User: Which surface of the target does this minibinder cover? The target is a DUF1795 domain-containing protein from unclassified Chloroflexota.

Target sequence: MLSACAASATPVPADAPTPTPVPSTATEVSLPTATQPGPSFEPDAYRDEVAGYEFDHPASWFVGPVQQYSRGGVTAFTSWERPTDVLPGEAPPGETRLDATVQLWDPKGDLEAFVAQRMTAWDASGIGILSQEEWTLRDGRAARAFIVAGSDGAQGYFFFTTLGDDYLVLSGSGDLTLLAEIAHTVRPLTTP

Starting binder: MEDYKFIFKLPILFNGKLRELEVYKNKKTSKFYVKVRDEDGEVVAEPALPDWQLEELLQINID

The two are predicted to dock like this:
């Protein structure tokens, strides 16, 4: 039977398609065209002279020693002073943690291929993407960021960009908005 | 743990001592499970680590 609004029996009520799925929080605060003042924290610059990158983090944070794993060192940045133990873990309540690493991966220098592989690995492990963002860093490089969660409900922030033929990966937990602000400061080393 | 597959292990410092982190993954749900063993092979901890963090740790330790 057709009603007088048979066209309204369209399979989908109208509507302009949302250009992206509705993410929890991150999309609303990330408009790459807006000029932003500097970060919301007092900055201290971390410089990796060997790998060739730097970024700002809160000056009150603690920079841990490099922690060695089989594929390279991880430098941890924490809002609290932590012991020298090298156990991965969530930040305590009210605290934030960020890990920085340089990862060698094939194909070389292909950010989208690298990110696609990581998204595949997350999916295979039951880790869902809650939101994602793309932007251009201050130096013109592409960047991708994600908020993810496993079945345990724990949320993590990830940031990816290229570093020559390799990849810079920042990851962490706690104040995800702050982590995104830190990631937006990633830049190559300044030269004299 | 018939439902779990061993994935990798990694030396760590835990409570100031060298320990071994063993990482497992559920065959059906893909959820991670970890143990920390002492030098005698005894389990001294089973910490609750986020799955996303264990996946990242796997990525930086692929053989």
């Amino acid at each position: 039977m057709l009603s007088a609004c048979a066209a309204s029996a369209t399979p989908v009520p109208a509507d302009a398609p949302t250009p992206t799925p509705v993410p929890s929080t991150a999309t609303e605060v990330s408009l790459p065209t807006a000029t932003q003042p500097g970060p919301s924290f007092e900055p201290d610059a971390y410089r990796d002279e060997v790998a060739g990158y730097e970024f700002d983090h809160p000056a009150s944070w603690f920079v841990g020693p490099v922690q060695q794993y089989s594929r390279g060192g991880v430098t941890a940045f924490t809002s609290w002073e932590r012991p020298t133990d090298v156990l991965p873990g969530e930040a305590p309540p009210g605290e934030t943690r960020l890990d920085a690493t340089v990862q060698l991966w094939d194909p070389k220098g292909d950010l989208e291929a690298f990110v696609a592989q990581r998204m595949t690995a997350w999916d295979a492990s039951g880790i869902g993407i809650l939101s994602q963002e793309e932007w251009t860093l201050r130096d013109g490089r592409a960047a991708r960021a994600f908020i993810v969660a496993g079945s345990d409900g724990a949320q993590g922030y990830f940031f990816f960009t290229t570093l020559g033929d390799d990849y810079l990966v920042l990851s962490g937990s706690g104040d995800l908005t702050l982590l995104a602000e830190i990631a937006h400061t990633v830049r190559p080393l300044t030269t004299p | 743990m018939e439902d779990y597959k061993f994935i990798f292990k990694l030396p760590i410092l835990f409570n100031g001592k060298l320990r071994e982190l063993e990482v497992y993954k559920n065959k059906k749900t893909s959820k991670f499970y970890v143990k920390v063993r002492d030098e005698d092979g005894e389990v001294v901890a089973e910490p609750a680590l986020p799955d996303w963090q264990l996946e990242e740790l796997l990525q930086i330790n692929i053989d």

Reply: It covers a set of strands, their adjoining loops and one side of a helix, largely through a helix of its own. The binder has 63 residues, and every higher number here belongs to the target. All structures and outcomes are computed predictions, untested by experiment.

User: Characterise the effect of L13→V, S30→D and N61→Y on binding.

Reply: Predicted binding suffers, so the starting binder remains the working design. S30 hydrogen-bonds to the backbone of target A124 and rests against S125, whereas D30 finds no lasting partner. Y61 bonds to target S70 through its backbone. New links form to target S70 and R71, but bonds to D85 and S125 disappear. No single change can be blamed.

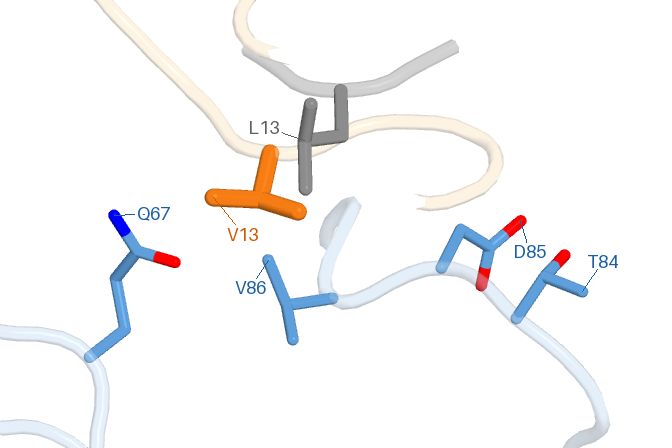
L13→V beside target Q67, T84, D85 and V86, with the old side chain gray, the new one orange and target residues blue. Here and below, any dashes link polar atoms that lie close in one sampled model; some don't hold up in repeat predictions, and the text doesn't count them.

User: I'm worried W52→H might wreck binding. Should I be?

Reply: Yes, binding is predicted to worsen greatly. W52 lies against target I127, V148, A154, G156 and F158 and hydrogen-bonds to the Q155 backbone. This candidate cannot be placed reliably, which suggests that the starting binder depends on the large ring to fill that patch.

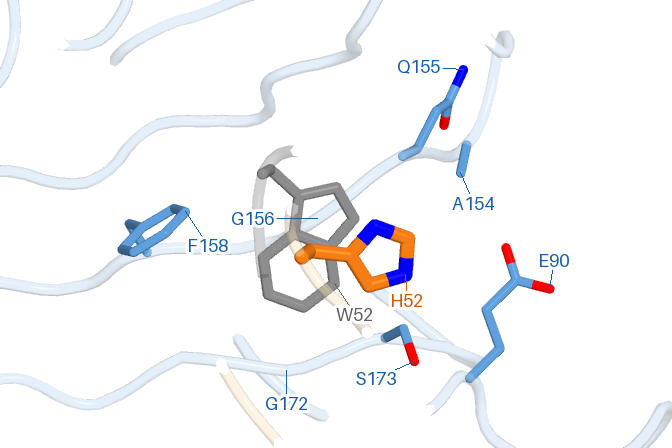
W52→H laid onto the earlier pose, near target A154, Q155, G156 and F158.

User: Does I62→S sacrifice binding strength?

Reply: No, predicted strength is about the same, and the working design keeps I62. Serine gives up the packing against target W105 but retains the backbone bond to R71, so that packing seems dispensable here.

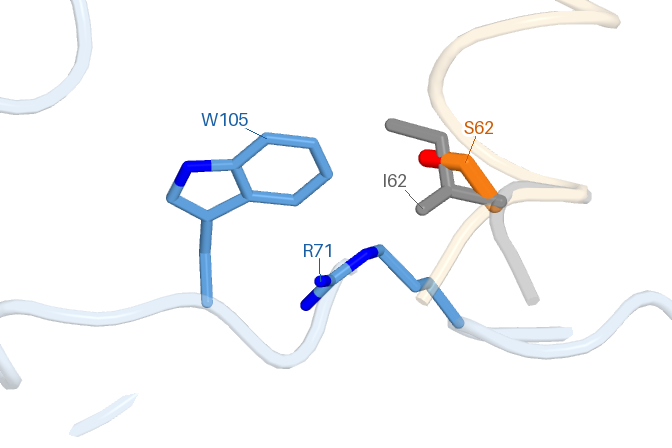
I62→S beside target R71 and W105.

User: What are F14→L, E56→M and L57→N likely to do to binding?

Reply: They are predicted to diminish it sharply. In the working design, F14 touches target L87, L57 covers Y69 and P88, and E56 makes a hydrogen bond to Q103 and a salt bridge with R118. Removing that charge and making position 57 polar could both hurt, but the candidate's placement is too uncertain to show new contacts.

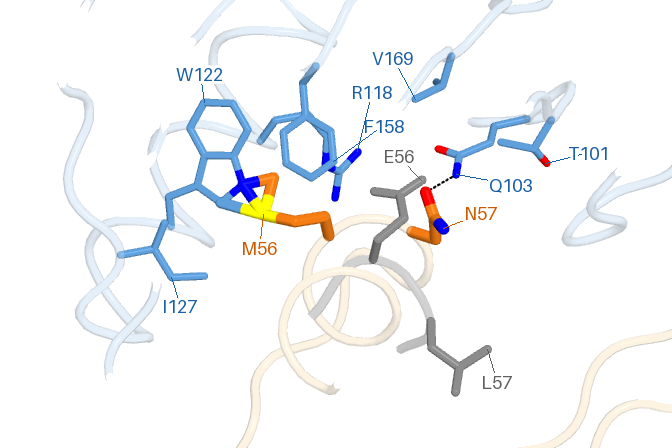
E56→M and L57→N near target Q103, R118, W122 and F158.

User: In which direction do A45→M, D51→E and I60→L push binding?

Reply: Upward, in the prediction, and this becomes the working design. M45 reaches target V86 and L87, where alanine has no stable contact. E51, longer than aspartate, reaches target I127 and G150 and hydrogen-bonds to S151, though it stays near the like-charged D152. L60 keeps isoleucine's contacts and adds a backbone bond to target S70.

Elsewhere, binder N15 trades its bond with target D85 for Q68, and F14 gains Q67 and Y69. Better reach may explain the gain, but the changes share the credit.

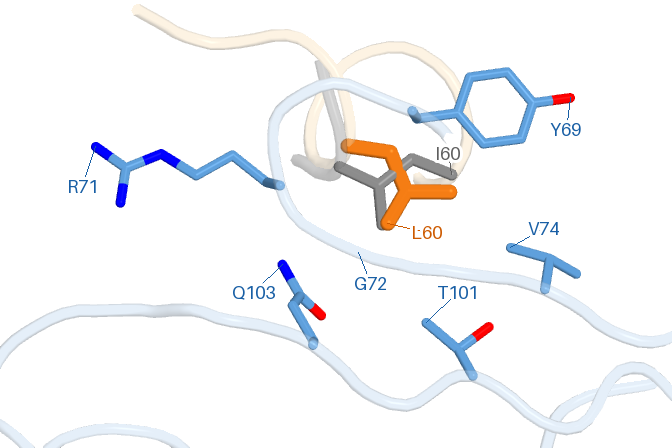
I60→L among target Y69, R71, G72, T101 and Q103.

User: Is F14→L with A48→K a gain-of-affinity pair?

Reply: No, it reduces predicted affinity and is dropped. F14 touches target Q67, Y69 and L87, while L14 here keeps only L87. K48 loses alanine's backbone bond with target E90, and binder N15 loses its bonds to Q68. This candidate alone cannot separate the two changes.

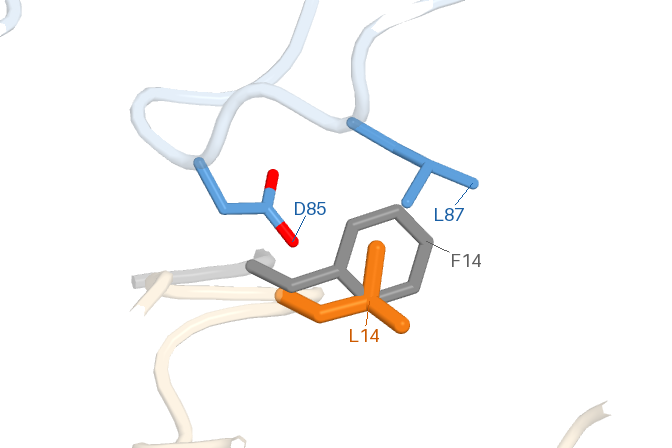
F14→L near target D85 and L87, with the old binder laid onto the new pose.

User: Characterise the effect of N15→Q, E55→A and L60→A.

Reply: Modelled binding suffers badly, and the binder shifts position. Q15 loses asparagine's hydrogen bonds to target Q67 and Q68. A55 still touches target I127 but has no side-chain group to bond with S125. A60 only grazes target R71, giving up leucine's packing against Y69 and Q103. These losses probably add up.

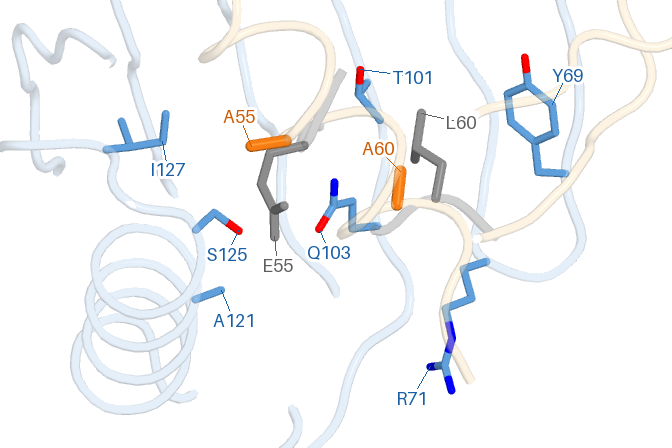
L60→A and E55→A near target Y69, Q103, S125 and I127.

User: I'm worried Q59→A might ruin binding. Should I be?

Reply: No, it seems to leave predicted binding alone, and Q59 stays. Both residues merely brush target R71, Q103 and W105, so shortening the side chain probably removes little, although binder F14 also loses contact with target L87.

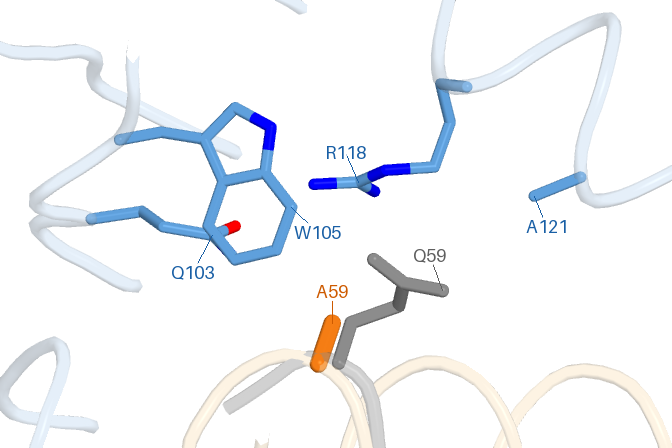
Q59→A near target Q103, W105, R118 and A121.

User: Does F14→L by itself sacrifice binding strength?

Reply: No, predicted strength improves, and L14 joins the working design. Leucine keeps target Y69 while giving up Q67 and L87, so the contacts do not explain the gain. Since the earlier pair starts from the same design, its setback points to A48→K, at least alongside L14.

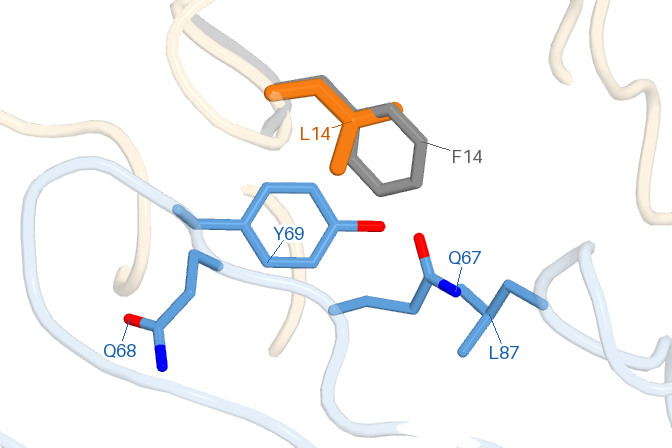
F14→L beside target Q67, Q68, Y69 and L87.

User: What are P50→V, E51→H and L57→Y likely to do?

Reply: They are expected to diminish binding greatly. V50 retains little of proline's contact with target E90. H51 abandons the bonds to target S151 and D152 for the S125 backbone and I127, while Y57 leaves target Y69 for L87 and R97. The binder shifts, and its M45 loses V86 and L87. The new contacts apparently cannot replace the old arrangement.

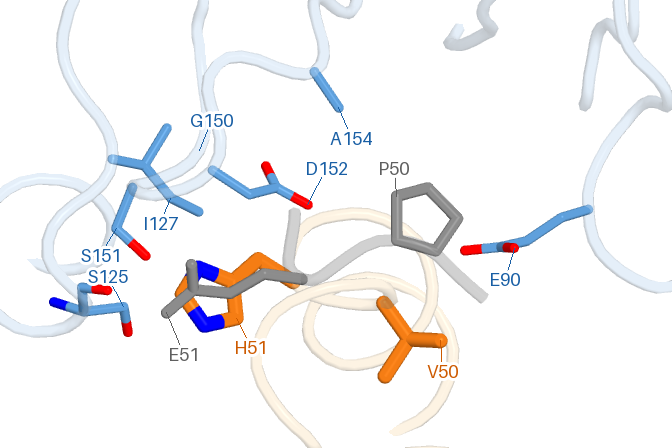
E51→H and P50→V near target E90, S125, I127, S151 and D152.

User: In which direction do P47→G and I62→K push binding?

Reply: Upward, as modelled, and both enter the working design. Their own contacts change little: G47, like proline, only skims target L87, and K62 keeps both W105 and the backbone bond to R71. However, binder E46 gains backbone bonds with target D85 and L87, while A48 loses its bond to E90. Glycine's flexibility may let this strand settle against the target loop, though neither change is tested alone.

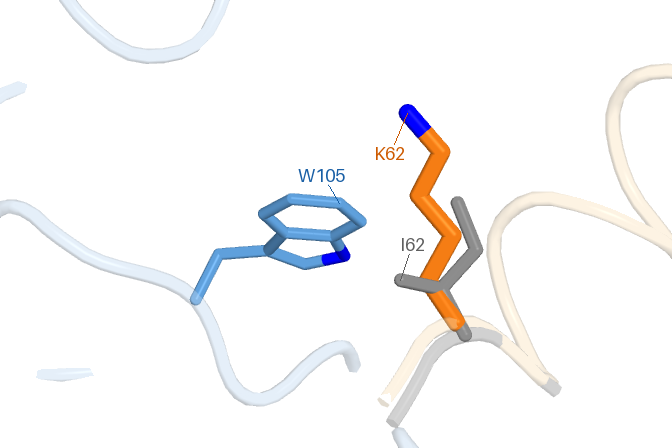
I62→K beside target W105.

User: Is N61→T a gain-of-affinity substitution?

Reply: No, computed affinity is essentially unchanged, so N61 stays. Either side chain leans on target Y69, and an added contact between binder Q59 and target R118 brings no evident benefit.

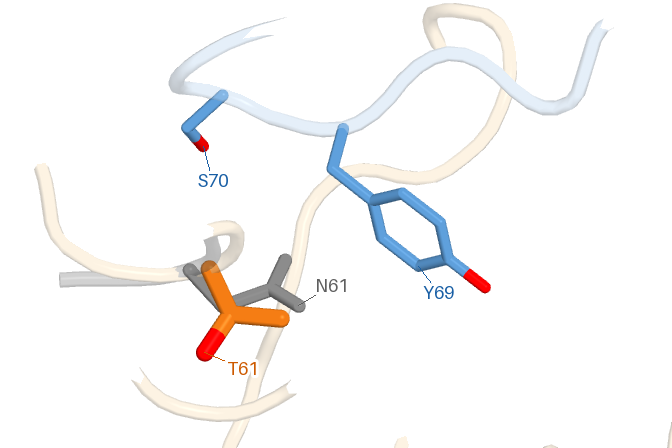
N61→T beside target Y69 and S70.

User: Characterise the effect of N15→S with N61→M.

Reply: Predicted binding suffers, and neither is kept. S15 retains the bonds to target Q68 but loses the one to Q67, perhaps because serine is shorter. M61 touches target Y69 as asparagine does. Binder E46 also loses its backbone bonds to target D85 and L87, so the cost may extend beyond the changed positions.

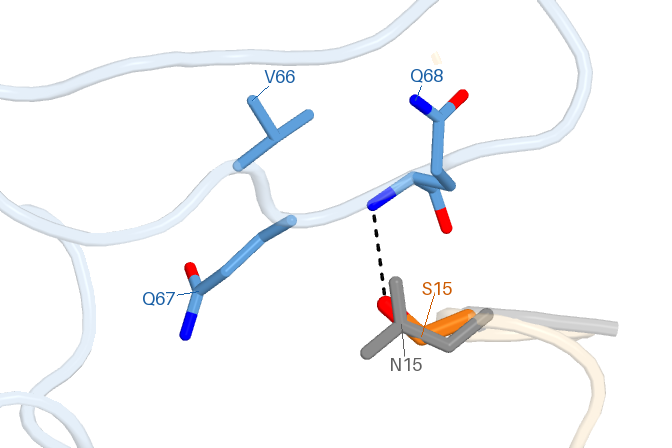
N15→S beside target V66, Q67 and Q68.

User: I'm worried W52→H, E55→V and D63→P might wreck binding. Should I be?

Reply: No, predicted binding stays about level, and the working design is unchanged. H52 keeps most of tryptophan's packing and the bond to the target Q155 backbone, losing S171 and G172. V55 keeps target I127 without the S125 bond, and P63 keeps the backbone bond to R71.

Histidine is thus tolerated here despite its large predicted cost in the starting binder. Contacts gained since then may support a smaller ring, or the accompanying changes may compensate.

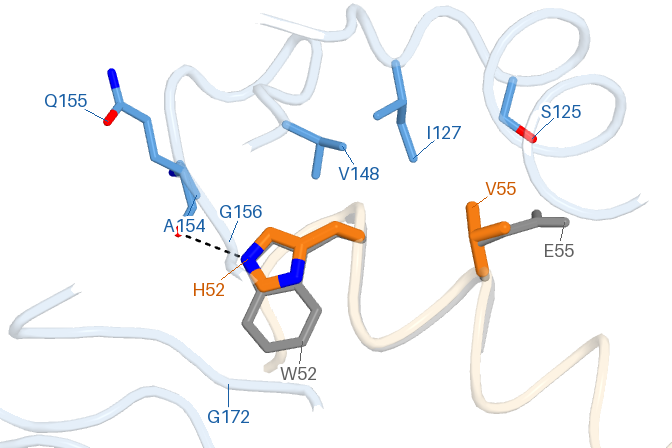
W52→H and E55→V near target S125, I127, V148, A154 and Q155.

User: Do V34→M and E56→F sacrifice binding strength?

Reply: No, modelled strength is roughly preserved, though neither is adopted. M34 rests against target L87, which valine hardly reaches. F56 trades glutamate's hydrogen bond and salt bridge for broader packing against target T101, Q103, F158 and V169. Binder E55 takes over the R118 salt bridge and Q59 bonds to Q103 and R118, which may offset the loss.

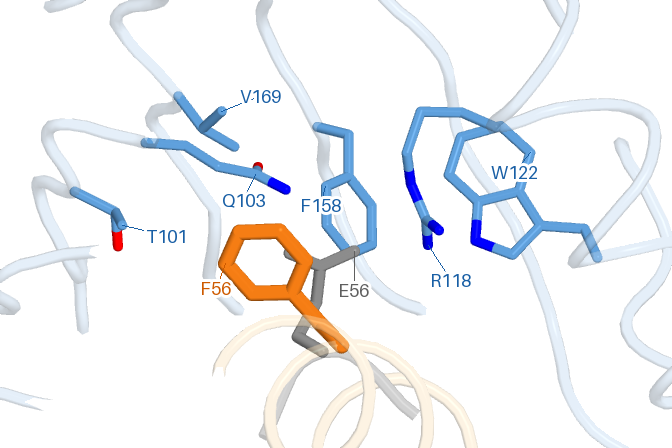
E56→F among target T101, Q103, R118, F158 and V169.

User: Which design comes out best overall?

Reply: The one carrying F14→L, A45→M, P47→G, D51→E, I60→L and I62→K. It is predicted to bind far better than the start, with a confidently modelled interface.

Final sequence: MEDYKFIFKLPILLNGKLRELEVYKNKKTSKFYVKVRDEDGEVVMEGALPEWQLEELLQLNKD

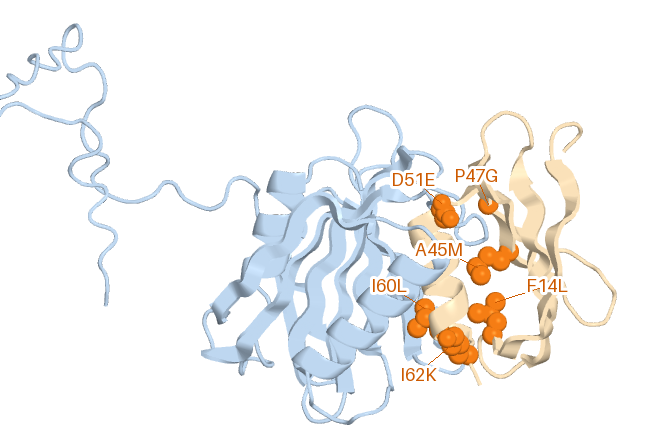
The whole final complex, with the target pale blue, the binder pale orange and side chains that differ from the start as orange spheres.

User: What does this target want from a binder?

Reply: The predictions favor a helix with an aromatic ring at 52 against target V148, A154 and F158, where tryptophan is more dependable than histidine, and leucines at 57 and 60 against Y69. The favored design has glutamate at 51 to reach target S151. Position 56 accepts glutamate paired with target R118, or phenylalanine in a design where neighbors take over the polar bonds.

Outside the helix, they favor leucine at 14 on target Y69 and asparagine at 15 bonding to Q67 and Q68. Methionine at 45 and glycine at 47 appear to suit the target's D85–L87 loop, although each arrives with other changes. Positions 59, 61 and 62 tolerate the single changes tried.

The predictions argue against lysine at 48, and against combinations that strip hydrogen bonds from 15 or 51 or pull 57 or 60 away from target Y69.